Nanobody designs against a Thermofilum DUF504 protein

The starting design is a 124-residue nanobody that sits across a helix and a neighboring strand of a DUF504 domain-containing protein from Thermofilum sp. Every structure and binding outcome here is computed, and none is measured.

Target sequence: MAVSGARRNPLRNLLIRLVWDSSLNPGDYVISFRSRGAPSGVEAVRGDALEKVYLRGFEARVGGRVRYIPFHRVVEVRNEATGEVLYSSRKALEEK

Starting design: QVQLVESGGGLVQAGGSLTLSCVASGRTSSLYQMGWFRQAPGKEREFVAAILLIEGITNYADSVKGRFTISRDDAKNTVYLQMNSLKPEETAVYYCAAGKTGRHHRSVDGYAYWGQGTQVTVSS

The two are predicted to dock like this:
Amino acid sequence: MAVSGARRNPLRNLLIRLVWDSSLNPGDYVISFRSRGAPSGVEAVRGDALEKVYLRGFEARVGGRVRYIPFHRVVEVRNEATGEVLYSSRKALEEK
Amino acid sequence: QVQLVESGGGLVQAGGSLTLSCVASGRTSSLYQMGWFRQAPGKEREFVAAILLIEGITNYADSVKGRFTISRDDAKNTVYLQMNSLKPEETAVYYCAAGKTGRHHRSVDGYAYWGQGTQVTVSS
């Protein structure tokens, strides 16, 4: 188990809040990630499908199955109700 | 398959302290969160505190914040509840619980495994 200081990843902290912060409505949040199986190359899950957050990735229920998604595949976390982008990983690079 | 065994309950004077322990055994690698709940006679089981096992992040019921501390010792598969400044209304059976996800950490619904409970009695 990593000590708390090793968890300075902003995405990880955000996802832990979606799981553990009861003041949030996790269903308002959409987590988009690169996926080789998706026609567009991107798949999404809602925050209320999150189950576990690990050091380098998370598990979420997708289509009735639990899948592990590494943080490096996450491109965006957006509050769909407000339009706020809370995390974006490749915004500048994706402009090429 | 996970077994949870609580210990450390007993009789204590109001204002006193107790430490509860919960030892987990079996297939503990599947566990993600652990928590403490309590149940007074005639009442529903209520949330006290929870800890996220991989992160060490904690959450407390408002009524115990600042007085109770949940902690863990991963080497012993043990979670502790340090209870300070105990009040008579905190007399209850205290239950250890463990869940396989981070969902519903403040609700019994988040926990698949439960101990048998340990009695805490706070006398005035």
């Amino acid at each position: 188990m990593a000590v708390s200081g090793a968890r300075r990843n902003p995405l990880r902290n955000l996802l832990i809040r979606l799981v553990w912060d009861s003041s949030l409505n996790p269903g308002d949040y959409v987590i988009s990630f690169r996926s080789r199986g998706a026609p567009s190359g991107v798949e999404a899950v809602r925050g209320d499908a999150l189950e576990k957050v690990y050091l380098r990735g998370f598990e979420a229920r997708v289509g009735g199955r639990v899948r592990y998604i590494p943080f490096h595949r996450v491109v965006e976390v957006r509050n769909e109700a407000t339009g706020e982008v809370l995390y974006s990983s490749r915004k500048a690079l994706e402009e090429k | 398959q996970v077994q949870l065994v609580e210990s450390g309950g007993g009789l204590v004077q109001a204002g006193g302290s107790l430490t509860l322990s919960c030892v987990a055994s079996g297939r503990t690698s599947s566990l993600y969160q652990m928590g403490w709940f309590r149940q007074a006679p005639g009442k529903e089981r209520e949330f006290v505190a929870a800890i996220l096992l991989i992160e060490g992040i904690t959450n407390y019921a408002d009524s115990v914040k600042g007085r109770f501390t949940i902690s863990r010792d991963d080497a012993k598969n043990t979670v502790y509840l340090q209870m300070n400044s105990l009040k008579p209304e905190e007399t209850a059976v205290y239950y250890c619980a463990a869940g396989k996800t981070g969902r519903h950490h403040r609700s019994v619904d988040g926990y698949a495994y439960w101990g048998q409970g340990t009695q805490v009695t706070v006398s005035s």

Residues are numbered sequentially along each chain, not by an antibody scheme. On the helix, the target's W20 is surrounded by the binder's Q33, A50, L52, N59 and H105. The binder's E55 and I57 lie against target I16, and E55 forms a salt bridge with target R12. Along the strand, the binder's Y32 and the CDR3 stretch from K100 to R103 meet target E51, K52 and V53. Each design makes one change to the parent sequence, meaning the best design up to that point.

Design 1. R103Q is predicted to be unfavorable for binding. The binder's R103, in CDR3, rests against target E51, and glutamine puts a shorter, neutral side chain beside that acid. The variant has no reliably placed complex, so the contacts cannot explain the loss. The starting design remains the parent sequence.

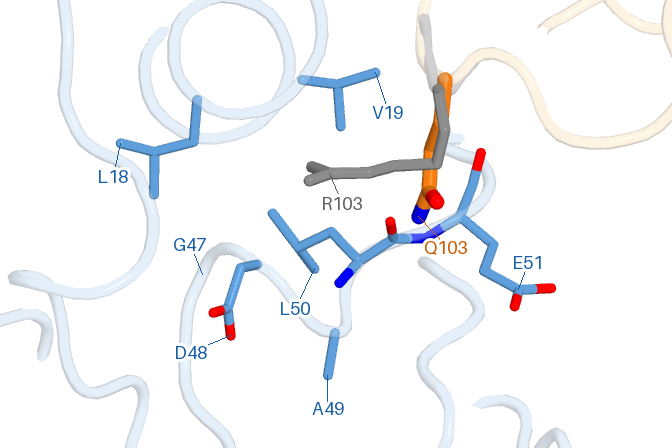
R103Q overlaid on the parent's pose near target V19, D48, L50 and E51, with the old side chain gray, the new one orange and target residues blue, as in all close-ups. Dashes in these pictures mark polar contacts in a single prediction; the description keeps to bonds found in a majority of the models.

Design 2. Relative to the parent sequence, Y32W is expected to bind worse. In CDR1, Y32 lies against target K52 and hydrogen bonds to the backbone of target V53. Tryptophan is still aromatic, but it is bulkier and lacks the hydroxyl. It may fit the strand edge poorly, though its placement is too uncertain to tell.

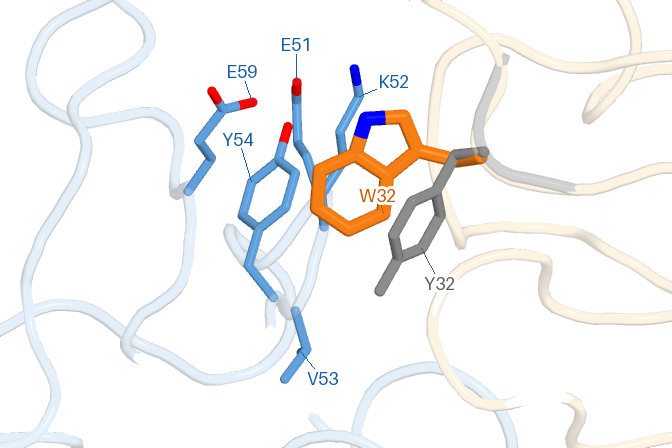
Y32W overlaid on the parent's pose, beside target K52, V53 and Y54.

Design 3. For L52R, the computed effect on binding is a decrease. The binder's L52, in CDR2, makes a nonpolar contact with target W20. No dependable pose emerges with arginine, and a plausible reading is that a long, charged side chain suits this hydrophobic patch less well than leucine.

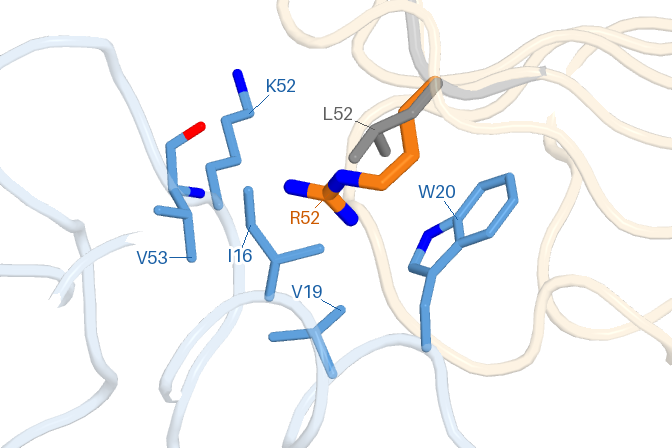
L52R overlaid on the parent's pose, near target I16, V19 and W20.

Design 4. T101P is modelled as unfavorable for binding. The binder's T101 touches target E51 and directly precedes G102, which pairs backbone to backbone with that same residue. Proline restricts the main chain and could disturb the pairing, but the variant's pose is too uncertain to confirm this. The parent sequence is unchanged.

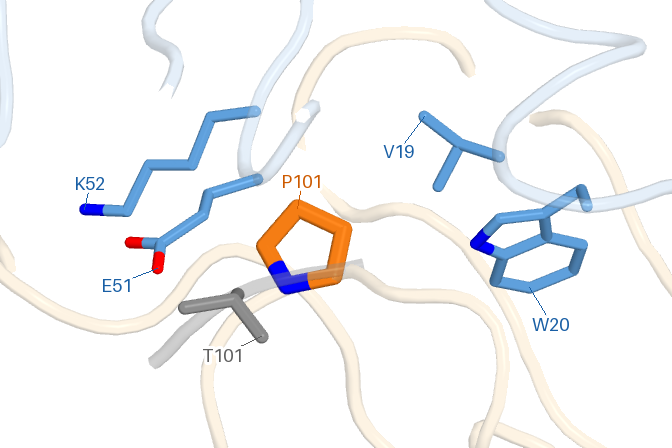
T101P overlaid on the parent's pose, near target E51 and K52.

Design 5. Compared with the parent sequence, G102M is predicted to bind better. Glycine offers only its backbone hydrogen bond to target E51. Methionine keeps that bond, adds one from its backbone to target W20, and nestles among target V19, W20, L50, E51 and V53. Its flexible, nonpolar side chain appears to fill space between helix and strand that glycine leaves empty. Elsewhere, the binder's E55 gains a salt bridge to target R8, while K100 and H105 lose their hydrogen bonds to target K52 and W20, respectively. G102M is carried forward.

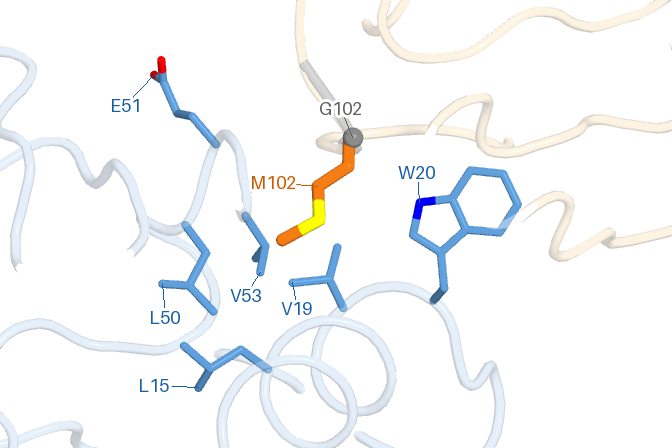
G102M among target V19, W20, L50, E51 and V53.

Design 6. The modelled effect of R103G on binding is a decrease. In the new parent sequence, R103 lies along target L50 and E51, forms a salt bridge with E51 and hydrogen bonds to the backbone of D48, although it also comes close to the positive R61 of the target. Glycine only grazes the surface, and the binder shifts. New contacts, including binder I54 with target A6, come at the expense of Y32's hold on the strand and E55's bridge to target R8. A side chain at 103 seems to help fix the pose.

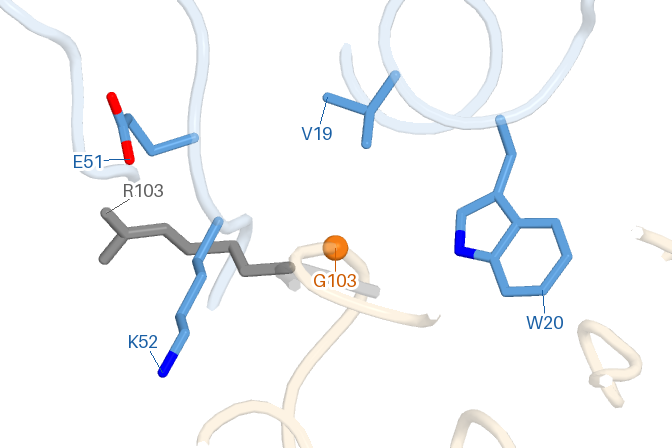
R103G with the earlier binder overlaid on the new pose, near target V19, W20, E51 and K52.

Design 7. Y32D is computed to be unfavorable for binding. Aspartate stays against target K52 and forms a salt bridge with it, but loses tyrosine's hydrogen bond to the V53 backbone. The binder's Q33 and H105 gain hydrogen bonds to target W20, while Q33's packing there, T101's contact with target E51 and E55's bridge to target R8 disappear. Matching the lysine's charge apparently does not repay these losses.

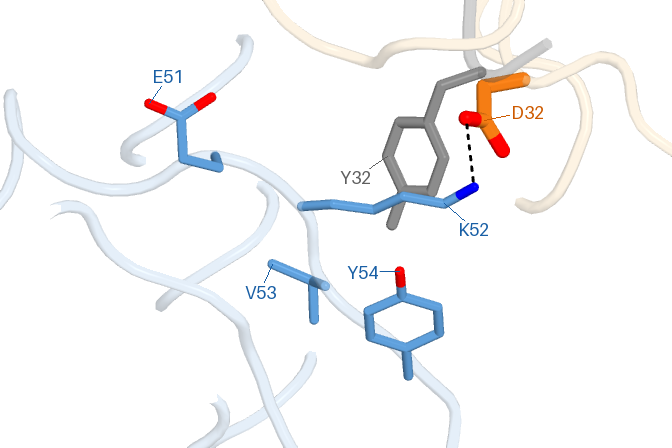
Y32D beside target E51, K52, V53 and Y54.

Design 8. Against the parent sequence, Y32I is predicted to bind far worse. Isoleucine has neither the flat ring that lies on target K52 nor a polar group for the V53 backbone. The complex cannot be placed with confidence, but the result suggests that hydrophobicity alone is not enough here.

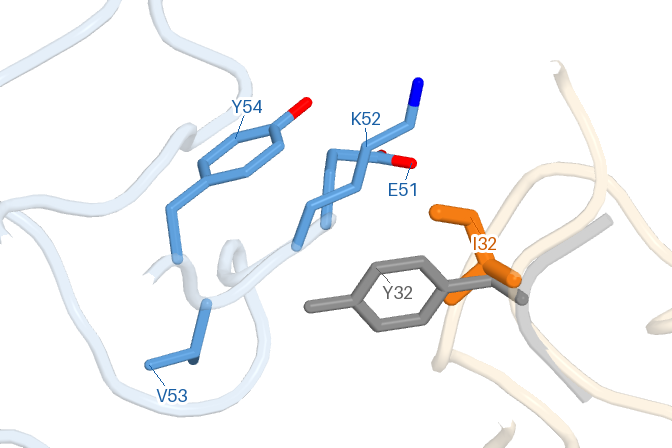
Y32I near target K52, V53 and Y54.

Design 9. For Y32R, the prediction is a drop in binding. The pose moves, tyrosine's contacts with target K52 and V53 are gone, and the arginine ends up near target R12, a like charge. The binder's I57 gains packing on target N13 and I16, but T101 leaves target E51 and E55 loses target R8. A positive side chain is probably a poor partner for the lysine at the original site. Y32 stays.

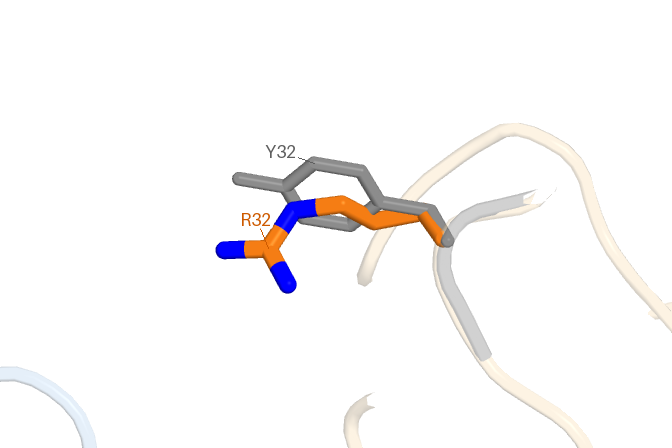
Y32R with the earlier binder overlaid on the new pose, where no target residue is close enough to be drawn.

Design 10. L52D is predicted to be strongly unfavorable for binding. In the parent sequence, the binder's L52 covers both I16 and W20 of the target. Aspartate, like arginine before it, yields no trustworthy pose. With both signs of charge faring badly, the likely requirement is a nonpolar side chain against this helix face.

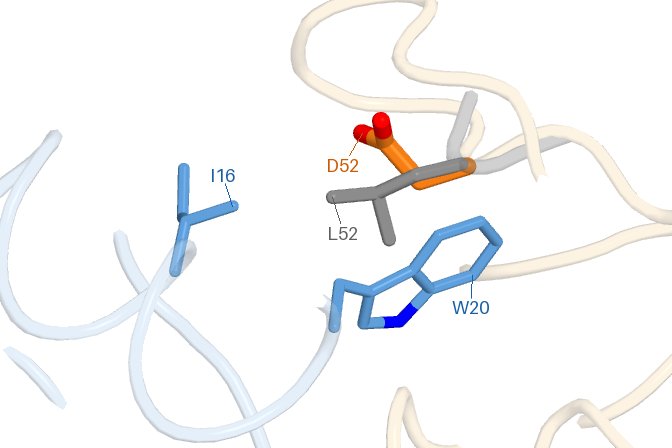
L52D overlaid on the parent's pose, next to target I16 and W20.

Design 11. Relative to the parent sequence, Y32F is expected to bind worse. Phenylalanine keeps the packing on target K52 and also touches target Y54, but the hydrogen bond to the V53 backbone is lost. Since the change removes only the hydroxyl, this is the cleanest evidence that the bond matters.

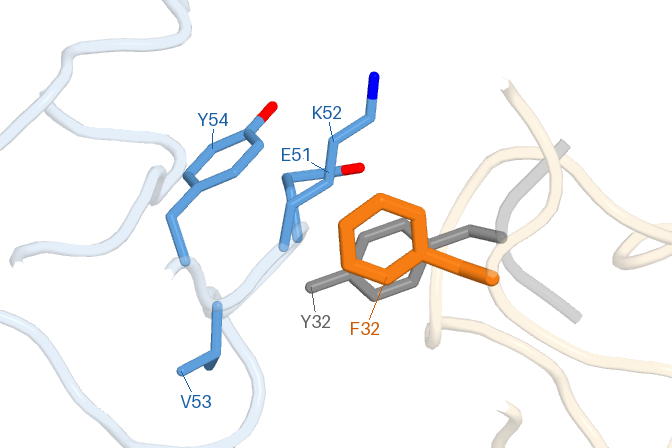
Y32F beside target K52, V53 and Y54.

Design 12. The computed result of R103I is weaker binding. Isoleucine still rests on target L50 and E51 and avoids the like-charge approach to target R61. However, it gives up both the E51 salt bridge and the hydrogen bond to the D48 backbone. Packing without any polar interaction seems insufficient here, and the parent sequence still carries only G102M.

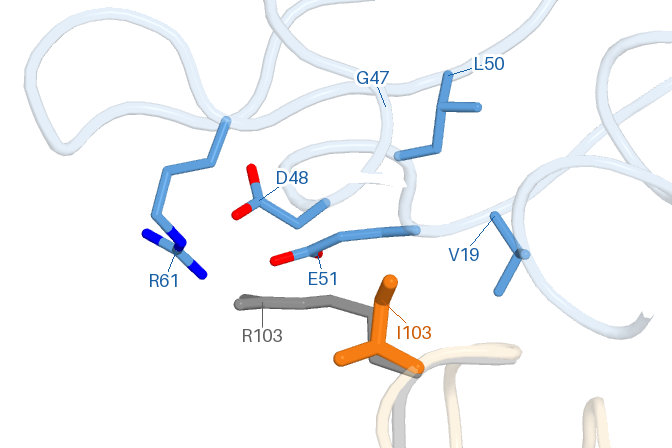
R103I near target D48, L50, E51 and R61.

Design 13. R103Q, now alongside M102, is predicted to be strongly favorable for binding. Glutamine gives up the salt bridge to target E51, but hydrogen bonds to the backbone of target G47, D48 and L50 and packs against V19, D48 and L50. Its amide can both donate and accept hydrogen bonds, which suits exposed backbone, and it brings no positive charge toward target R61. The binder's N59 also gains a hydrogen bond to target S22.

The same change is a loss in design 1, and the two backgrounds differ only at 102. Methionine may seat the loop so that glutamine can reach these partners. The parent sequence becomes G102M+R103Q.

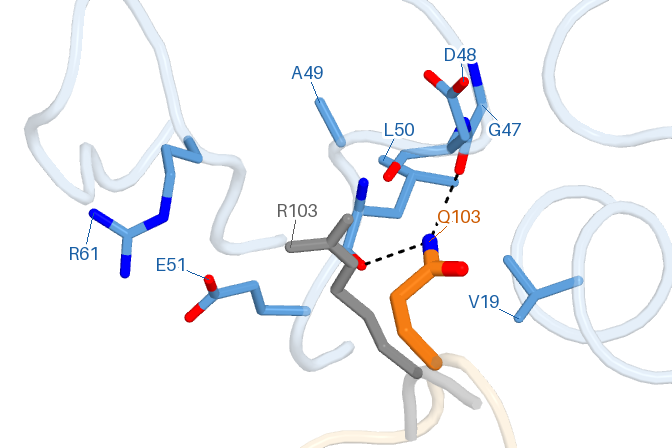
R103Q among target V19, G47, D48, L50 and E51.

Design 14. Compared with that parent sequence, Q103Y is expected to bind far worse. Glutamine fits closely against the target backbone at G47, D48 and L50, and a rigid ring with a distant hydroxyl is unlikely to reproduce those hydrogen bonds. This remains an inference, as the variant has no credible pose.

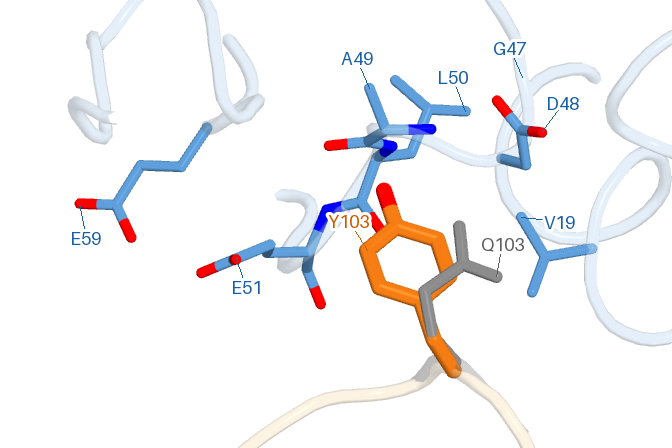
Q103Y overlaid on the parent's pose, near target V19, G47, D48 and L50.

Design 15. For M102Y, the modelled effect is a large decrease in binding. The binder's M102 is now enclosed by target I16, V19, L50 and V53, with its backbone bonded to W20 and E51. The tyrosine variant's placement is unresolved. The space that accepts a slender, flexible methionine may be too tight for a broad ring with a polar tip.

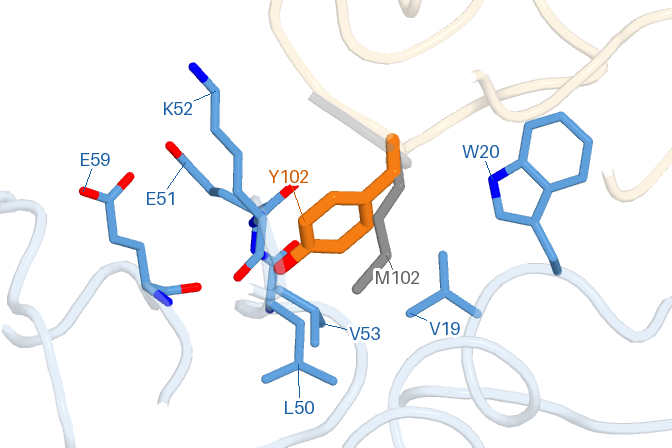
M102Y overlaid on the parent's pose, among target V19, W20, L50 and V53.

Design 16. H105W is predicted to be favorable for binding. In the parent sequence, this CDR3 histidine only leans on target W20. Tryptophan spreads across target V19, W20 and S22 and hydrogen bonds to the V19 backbone, so its larger ring appears to cover the end of the helix while supplying a well-placed donor. The binder's N59 switches its hydrogen bond from target S22 to the W20 backbone. H105W joins the parent sequence.

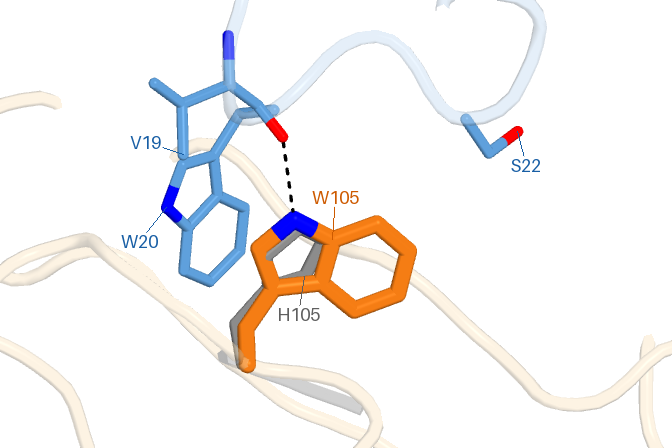
H105W beside target V19, W20 and S22.

Design 17. Relative to the parent sequence, T58N is expected to bind about the same. Threonine and asparagine at this CDR2 position both make only glancing contact with target W20, which probably explains the indifference. The binder's M102 gains contact with target V53, while Q103 loses its packing on target L50. The change is not carried forward.

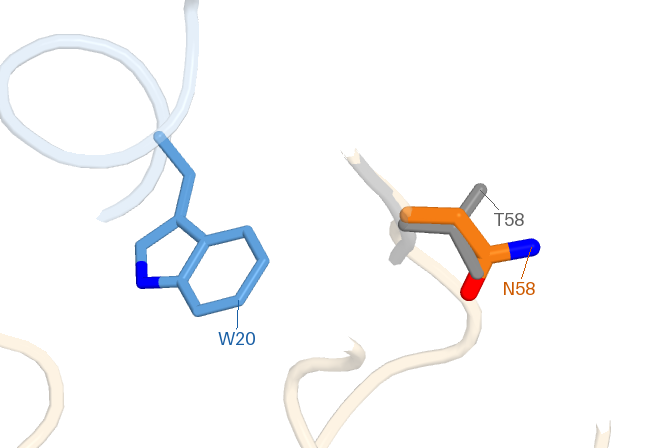
T58N near target W20.

The best design overall is G102M+R103Q+H105W, with all of its changes in CDR3. It is predicted to bind far better than the starting design, and its modelled interface is confident.

Final design: QVQLVESGGGLVQAGGSLTLSCVASGRTSSLYQMGWFRQAPGKEREFVAAILLIEGITNYADSVKGRFTISRDDAKNTVYLQMNSLKPEETAVYYCAAGKTMQHWRSVDGYAYWGQGTQVTVSS

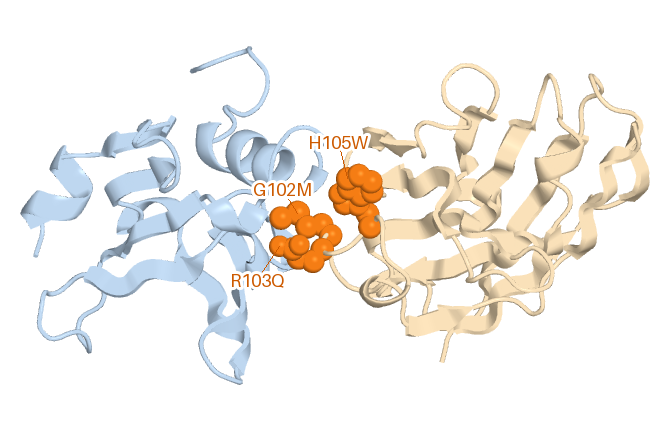
The whole final complex, with the target pale blue, the binder pale orange and the side chains that differ from the start as orange spheres.

The predictions favor a binder that covers the hydrophobic surface around target I16, V19 and W20 and hydrogen bonds to the exposed backbone nearby. In CDR3, that means a flexible nonpolar side chain at 102, with methionine reaching between helix and strand while its backbone pairs with target E51. With that methionine present, they favor glutamine's neutral amide at 103 for the backbone of target G47, D48 and L50. At 105 they favor tryptophan, a large ring with a donor for target V19.

Outside CDR3, the predictions favor keeping tyrosine at 32, with its ring on target K52 and its hydroxyl to V53, and nonpolar leucine at 52 against target W20. The binder's Q33, A50, I57 and N59 complete the surround of W20, and E55 pairs with target R8 and R12, though none of these positions is varied here. Position 58 appears to contribute little.

The predictions disfavor charge at 52, proline at 101, tyrosine at 102 or 103, glycine or isoleucine at 103, and every replacement tried for Y32. They also suggest judging 102 and 103 together, since the value of glutamine depends on its neighbor.